Mutations in a nanobody designed against bacterial 5-formyltetrahydrofolate cyclo-ligase

The target is bacterial 5-formyltetrahydrofolate cyclo-ligase: MDEVREKKQEIRSEISSFFKSLDSDVLAANTHIIENRLFEFANFLESKIVMLYVNAENEVATDNIIKRAYEYSKIVVLPAFDAAKATMKLMKVDNPDKDLIAGSRGFLEPNPAKCKPVPVDCIDIAIVPGVAMDEKGGRVGSGDGYYDRIIPDLPMTTRKVGLVFEGQLIPQVPMESHDKHVDIIITEKRVIYKI

The starting nanobody, numbered sequentially along its chain, is: QVQLVESGGGSVQAGGSLRLSCAASGQSFSRYAMGWFRQAPGKEREGVAALKWYSGEKYYADSVKGRFTVSLDNAKNTVYLQMNSLKPEDTALYYCAAGAIILGDPLPPDNYAYWGQGTQVTVSA

Co-folded model of the target and the binder:
Amino acid sequence: MDEVREKKQEIRSEISSFFKSLDSDVLAANTHIIENRLFEFANFLESKIVMLYVNAENEVATDNIIKRAYEYSKIVVLPAFDAAKATMKLMKVDNPDKDLIAGSRGFLEPNPAKCKPVPVDCIDIAIVPGVAMDEKGGRVGSGDGYYDRIIPDLPMTTRKVGLVFEGQLIPQVPMESHDKHVDIIITEKRVIYKI
Amino acid sequence: QVQLVESGGGSVQAGGSLRLSCAASGQSFSRYAMGWFRQAPGKEREGVAALKWYSGEKYYADSVKGRFTVSLDNAKNTVYLQMNSLKPEDTALYYCAAGAIILGDPLPPDNYAYWGQGTQVTVSA
Repeated sequence: MDEVREKKQEIRSEISSFFKSLDSDVLAANTHIIENRLFEFANFLESKIVMLYVNAENEVATDNIIKRAYEYSKIVVLPAFDAAKATMKLMKVDNPDKDLIAGSRGFLEPNPAKCKPVPVDCIDIAIVPGVAMDEKGGRVGSGDGYYDRIIPDLPMTTRKVGLVFEGQLIPQVPMESHDKHVDIIITEKRVIYKI
Repeated sequence: QVQLVESGGGSVQAGGSLRLSCAASGQSFSRYAMGWFRQAPGKEREGVAALKWYSGEKYYADSVKGRFTVSLDNAKNTVYLQMNSLKPEDTALYYCAAGAIILGDPLPPDNYAYWGQGTQVTVSA
């Protein structure tokens, strides 16, 4: 347990260095390619109710993905963390310019005063972040456990698509019993299926 | 504490170039948009250029597109504004600003929480 957490922290440090080394034009180009691959991915195009994320440090940015999802008439669902109860809620966001507030640790989250909850079994597809992933669907998160709390509640039939740059793929993610897998990975170079 | 410190302003003749720098410190800005704004005497503050640190995406006001380039040096935590083909109309006090993850247009000043003190750019005919 402690050894796995220490190895994950080493991975987070290595990925932070990877991001610091990226030229901003390369970062923008690769982010755009991932965006286009997602909107060309048939399962995502056909999905109506989509779970997305607002990126944290060292994650693929989703601000343009969120905006394009509305242009494609998708129902956008974002997670909100209830720090008092240590639980996650999925919330429908109709107006991202007005319906988000700073959550704990400064992440933008749905404002519970403006957004309605959505049952997890309504989610057609989930787009999930990662600091690192492997080709078997292992995932290292930002270390706050944010998505580790919601991914297990999603239906087994709901596709879980990870977004990472190719440089965030590692040979093998250290695993704990609570860790969850993604089903599909999209990078700027390829889509990895059948995980 | 957060600090944004602009430098590189000065006087230049029309057609000249200047490069502004904004040194950012006090926290990580990897989830921020960084914006350059300007205010001429008697006018409202307006967005000139912005860069989303987290995606690398760049934005420019129509009046400067093709002449100005915003860029980032991650190692130095510094954002630059390269200003070429300067015109007298570019004369203003130029500000650097930072706003946490801006989902909308980053050129309006509305969502920027941190501001520098500004650096003067004067372009003579």

All structures and binding outcomes here are predictions drawn from modelled interfaces, not measurements.

In trial 1, mutating binder arginine 31 to phenylalanine in CDR1 probably makes no difference to predicted binding. Arg31 lies against target Ala56 and Phe107, whereas Phe31, in a shifted pose, meets target Val54, Asp63, Ile66 and Leu108. This largely nonpolar patch suits an aromatic ring, but losses elsewhere, including a backbone hydrogen bond between binder Ser55 and target Ala28, may cancel the benefit. The starting design remains the current lead.

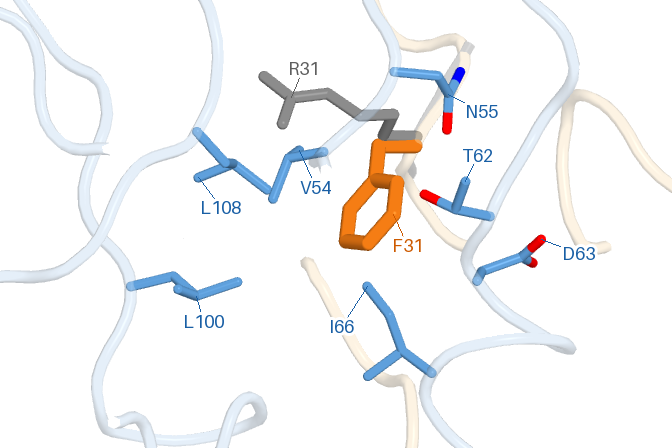
Binder arginine 31 (gray) to phenylalanine (orange), with the old binder laid onto the new pose and target residues including Val54, Asp63, Ile66 and Leu108 in blue. The close-ups each come from a single predicted structure, whose polar contacts are dashed; the text follows the consensus of the predictions, so the two can differ.

In trial 2, binder arginine 31 to lysine appears highly detrimental to predicted binding. The variant has no reliable pose, so its contacts cannot be compared with those of Arg31. Since phenylalanine is tolerated, a broad, flat side-chain end may matter more here than positive charge. Arg31 stays.

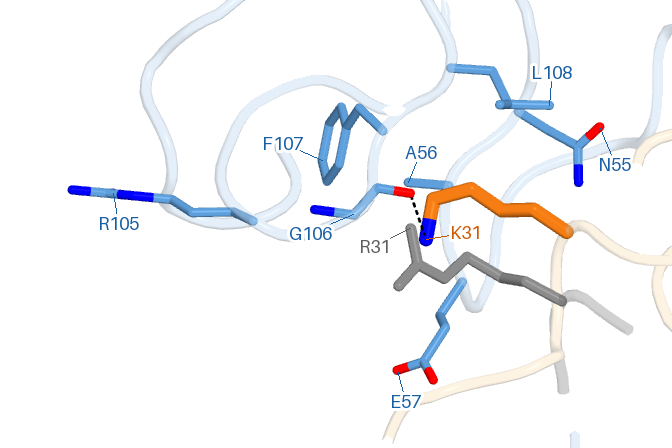
Binder arginine 31 to lysine, with target Ala56, Glu57, Phe107 and their neighbours.

In trial 3, the binder variant lysine 58 to histidine, set against the current lead, is predicted to bind far more weakly. Lys58 in CDR2 forms a salt bridge with target Asp25, and the variant cannot be placed with confidence. Histidine is shorter and mostly uncharged, so it likely cannot sustain that pairing. Lys58 is retained.

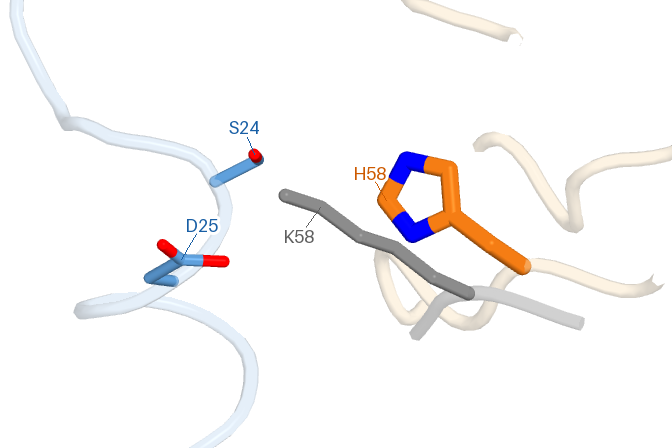
Binder lysine 58 to histidine, with target Ser24 and Asp25.

In trial 4, combining binder phenylalanine 29 to glycine, glutamate 57 to aspartate and alanine 100 to proline probably improves modelled binding. Glu57 in CDR2 hydrogen-bonds to target Asn64 but sits near the like charge of target Asp63. The shorter Asp57 keeps that bond, adds one to target His32 and, in this pose, avoids the close approach.

Binder positions 29 in CDR1 and 100 in CDR3 have no consistent target contact before or after. Elsewhere, binder Ile101 reaches target Asn55, while binder Ser30 and Arg31 lose packing against target Glu57 and Ala56, respectively. The aspartate offers a plausible explanation, but its effect cannot be separated from the others. All three mutations enter the current lead.

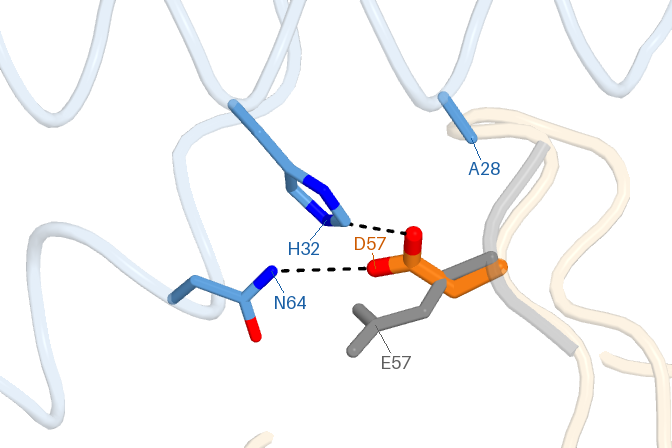
Binder glutamate 57 to aspartate, with target Ala28, His32 and Asn64.

In trial 5, binder glycine 56 to serine in CDR2 appears detrimental to predicted binding. Gly56 grazes target Ser24, Leu27 and Ala28, while Ser56 brushes only Ser24. The binder moves and gains some packing, but loses the hydrogen bonds from its Ser55 to target Ala28 and from its Asp57 to target His32. The polar side chain seems to displace the loop without making a useful contact of its own, and it is not kept.

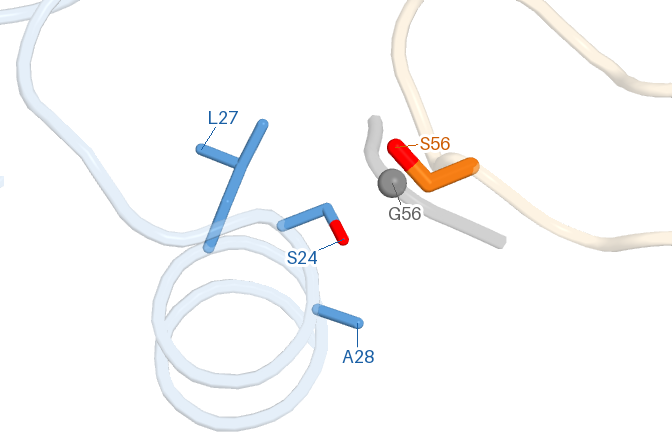
Binder glycine 56 to serine, with target Ser24, Leu27 and Ala28.

In trial 6, the binder variant glycine 56 to alanine is predicted to bind more strongly than the current lead. Ala56 turns glycine's glancing contact into packing against target Ser24 and Leu27. The contrast with serine suggests that this helical surface prefers a small nonpolar group.

The pose also changes. Binder Gly29 forms a backbone-to-backbone hydrogen bond with target Gly106, and binder Tyr32 settles against target Val54 and bonds to the backbone of target Asn55. These gains may help offset the lost contacts of binder Arg31, Ser55 and Ile101 with target Phe107, Ala28 and Val54, respectively. Ala56 is carried forward.

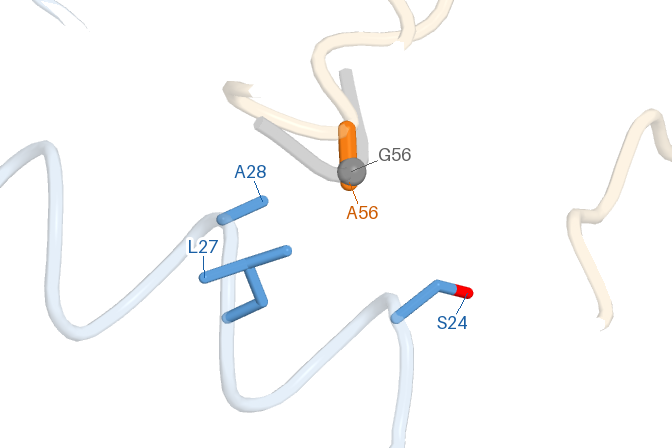
Binder glycine 56 to alanine, with target Ser24, Leu27 and Ala28.

In trial 7, binder lysine 52 to glutamine in CDR2 is expected to impair binding severely. Lys52 makes a salt bridge with target Asp63, and no dependable pose emerges with glutamine. A neutral amide cannot balance negative charge, which may matter where binder Asp57 and target Asp63 approach each other. The current lead keeps Lys52.

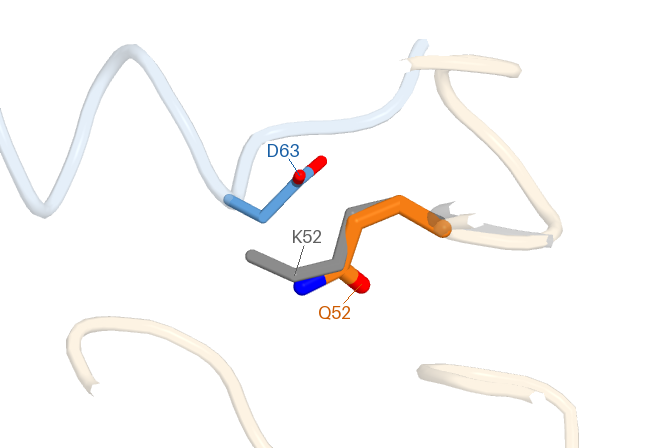
Binder lysine 52 to glutamine, with target Asp63.

In trial 8, binder serine 28 to leucine in CDR1 appears very harmful to modelled binding. Ser28 rests against target Phe107, whereas Leu28 finds no lasting partner. The binder repositions, and its Arg31 gains contacts that include a salt bridge with target Asp63. However, binder Gly29 loses its bond to target Gly106, and binder Tyr32 loses its packing on target Val54 and its bond to target Asn55. The bulkier residue seems to unseat CDR1, and Ser28 is retained.

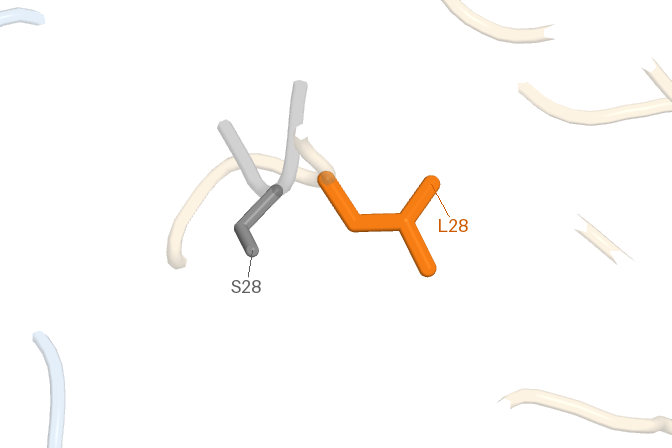
Binder serine 28 to leucine, with the old binder laid onto the new pose and no target residue near enough to draw.

In trial 9, the binder variant glycine 29 to tyrosine is computed to bind much more weakly than the current lead. Gly29 bonds through its backbone to target Gly106, and the tyrosine variant has no trustworthy placement. The starting design accommodates phenylalanine here, but without steady target contact, so bulk may be a problem only once this backbone lies against the target. Gly29 stays.

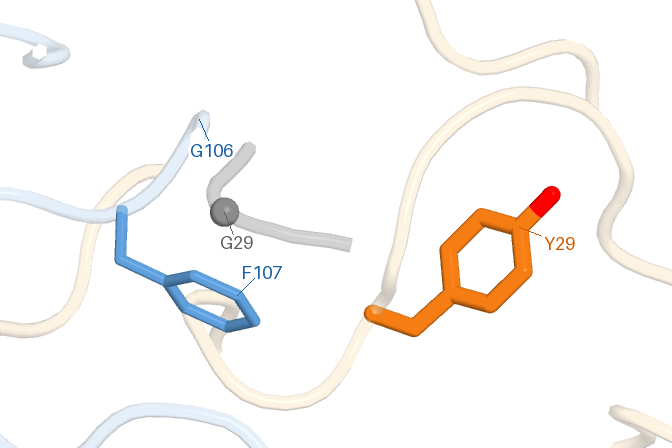
Binder glycine 29 to tyrosine, laid onto the earlier design's pose, with target Gly106 and Phe107.

In trial 10, binder tyrosine 32 to aspartate, tyrosine 54 to glutamate and glycine 104 to asparagine together probably cause a large loss of predicted binding. In the current lead, Tyr32 covers target Val54, Phe107 and Leu108 and bonds to the backbone of target Asn55. Binder Tyr54 in CDR2 also touches Asn55, and the backbone of binder Gly104 in CDR3 bonds to target Asp97. The variant yields no reliable complex. Replacing aromatic rings with carboxylates plausibly removes packing and brings negative charge near target Asp63, but no single mutation can be blamed. None is kept.

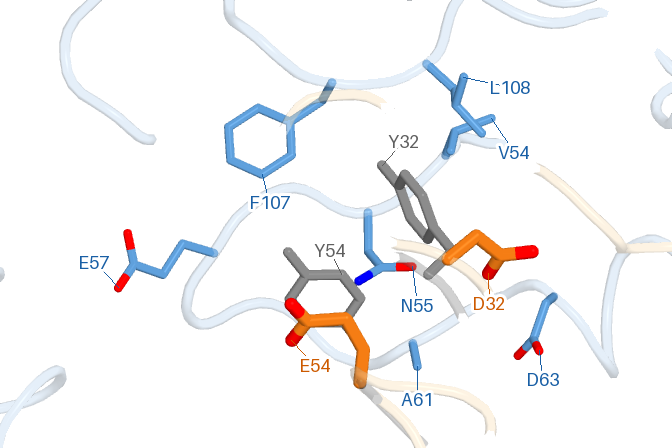
Binder tyrosine 54 to glutamate and tyrosine 32 to aspartate, with target residues including Val54, Asn55, Asp63, Phe107 and Leu108.

In trial 11, binder aspartate 57 to tyrosine appears strongly detrimental to predicted binding. Asp57 hydrogen-bonds to target His32 and Asn64, although it now also lies near the like charge of target Asp63. Tyrosine removes the binder's charge at this site, yet leaves the pose unresolved. Its ring is likely too large for a polar site that accepts both aspartate and glutamate. Asp57 remains.

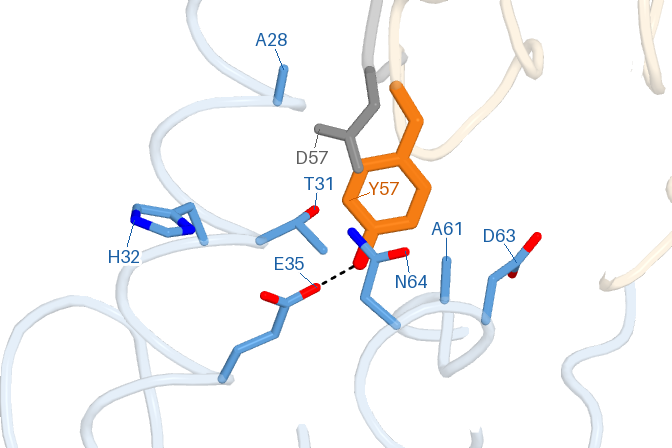
Binder aspartate 57 to tyrosine, with target His32, Asp63, Asn64 and their neighbours.

In trial 12, the binder variant with tyrosine 54 to lysine, aspartate 57 to asparagine and isoleucine 102 to glutamine is predicted to bind far more weakly than the current lead. Ile102 in CDR3 sits against target Asp63 and Leu108, with a backbone hydrogen bond to target Asp97. Glutamine may suit that packing poorly, while the other mutations may disturb the CDR2 contacts with target Asn55, His32 and Asn64. The variant has no credible pose and the effects cannot be separated. The current lead is unchanged.

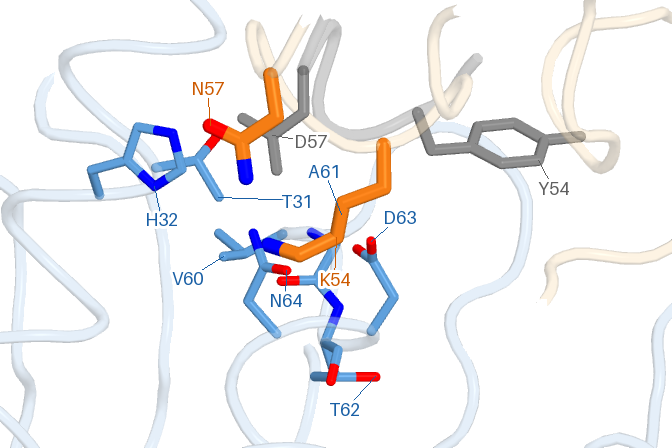
Binder tyrosine 54 to lysine and aspartate 57 to asparagine, laid onto the earlier design's pose, with target residues including His32, Ala61, Asp63 and Asn64.

In trial 13, binder glycine 29 to leucine is expected to impair binding greatly. As with tyrosine, the complex cannot be modelled confidently. The shared result for aliphatic and aromatic side chains suggests that the backbone bond to target Gly106 depends on glycine's small size or flexibility. Gly29 is again retained.

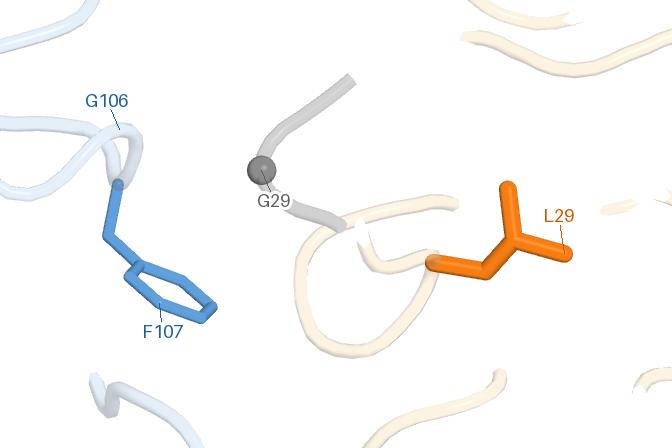
Binder glycine 29 to leucine, laid onto the earlier design's pose, with target Gly106 and Phe107.

In trial 14, binder leucine 103 to threonine in CDR3 appears beneficial to predicted binding. Leu103 contacts target Asp63, Ile66, Lys67, Tyr70 and Pro96, and its backbone bonds to target Asp97. Thr103 gives up Asp63 and Tyr70, keeps the rest and adds a side-chain hydrogen bond to Asp97. Its methyl and hydroxyl groups seem well matched to a site where nonpolar surface borders a carboxylate. Binder Ser55 also gains a hydrogen bond to target Asp63, while binder Tyr32 parts from target Phe107. Thr103 joins the current lead.

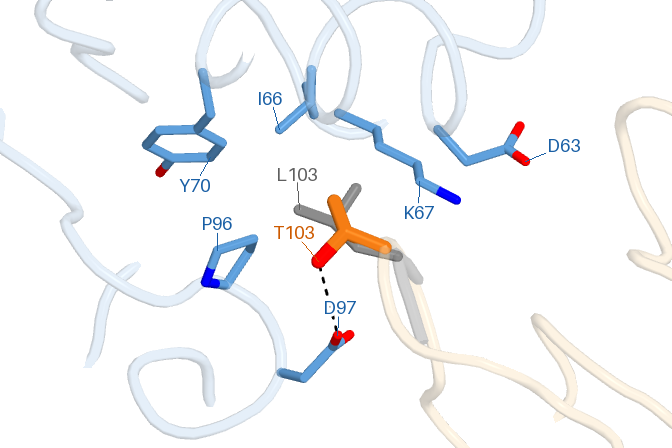
Binder leucine 103 to threonine, with target Asp63, Ile66, Lys67, Tyr70, Pro96 and Asp97.

In trial 15, the binder variant isoleucine 102 to leucine, set against the current lead, is predicted to bind more strongly. Leu102 stays against target Asp63, trades target Leu108 for Val54 and loses the backbone bond to target Asp97. Binder Tyr32 regains target Phe107 and bonds to the backbone of target Leu108, and binder Thr103 now touches target Asp63. Moving the side-chain branch may let CDR1 and CDR3 fit this patch better, outweighing the further loss of the binder's Lys52 salt bridge and Thr103 backbone bond. Leu102 is kept.

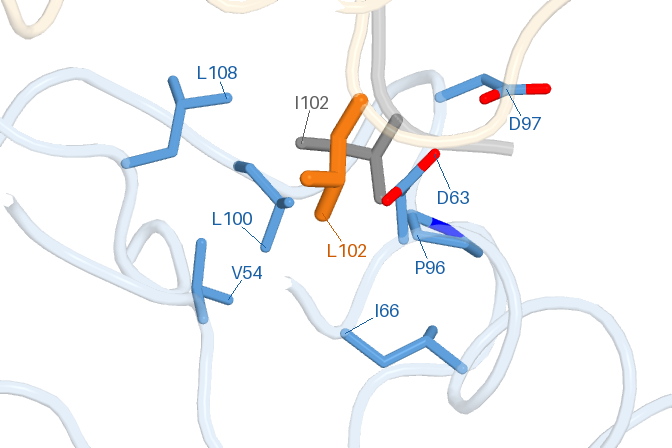
Binder isoleucine 102 to leucine, with target residues including Val54, Asp63, Asp97 and Leu108.

The best design carries Gly29, Ala56, Asp57, Pro100, Leu102 and Thr103. It has a confidently modelled interface and is predicted to bind far better than the start. Its sequence is: QVQLVESGGGSVQAGGSLRLSCAASGQSGSRYAMGWFRQAPGKEREGVAALKWYSADKYYADSVKGRFTVSLDNAKNTVYLQMNSLKPEDTALYYCAAGPILTGDPLPPDNYAYWGQGTQVTVSA

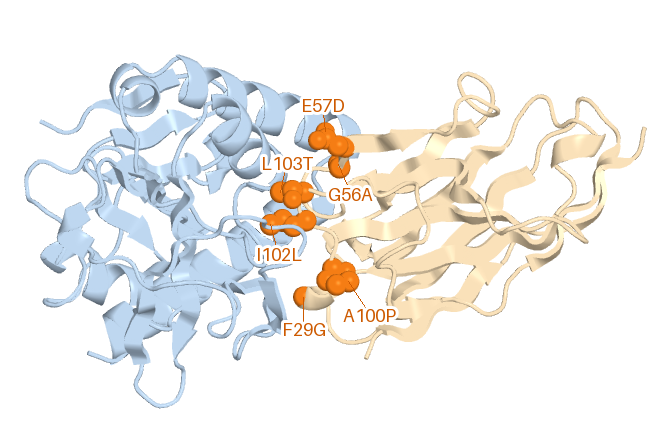
The whole final complex, with the target in pale blue, the binder in pale orange and the side chains that differ from the start as orange spheres.

Against this target, the predictions favor covering the nonpolar patch of Val54, Phe107 and Leu108 with the binder's aromatic, hydrogen-bonding Tyr32, supported by its nonpolar Pro100 and Leu102. Binder position 103 does better with a compact hydroxyl-bearing side chain that packs near target Ile66 and Pro96 and, alongside the binder's Gly104 backbone, bonds to target Asp97. In CDR2, they favor a small nonpolar residue at 56 against target Leu27, a short carboxylate at 57 for target His32 and Asn64, and lysine at 58 for target Asp25. Binder Tyr54 and Ser55 meet target Asn55 and Asp63, respectively, and the untested framework residues Asn74 and Ala75 rest against target Lys20.

The predictions disfavor bulk at binder positions 28, 29 and 57 in this pose, as well as lysine at 31, serine at 56, histidine at 58 and the combined polar substitutions that remove the interface tyrosines. They also disfavor glutamine at binder position 52, even though the lysine's salt bridge is absent from the best design.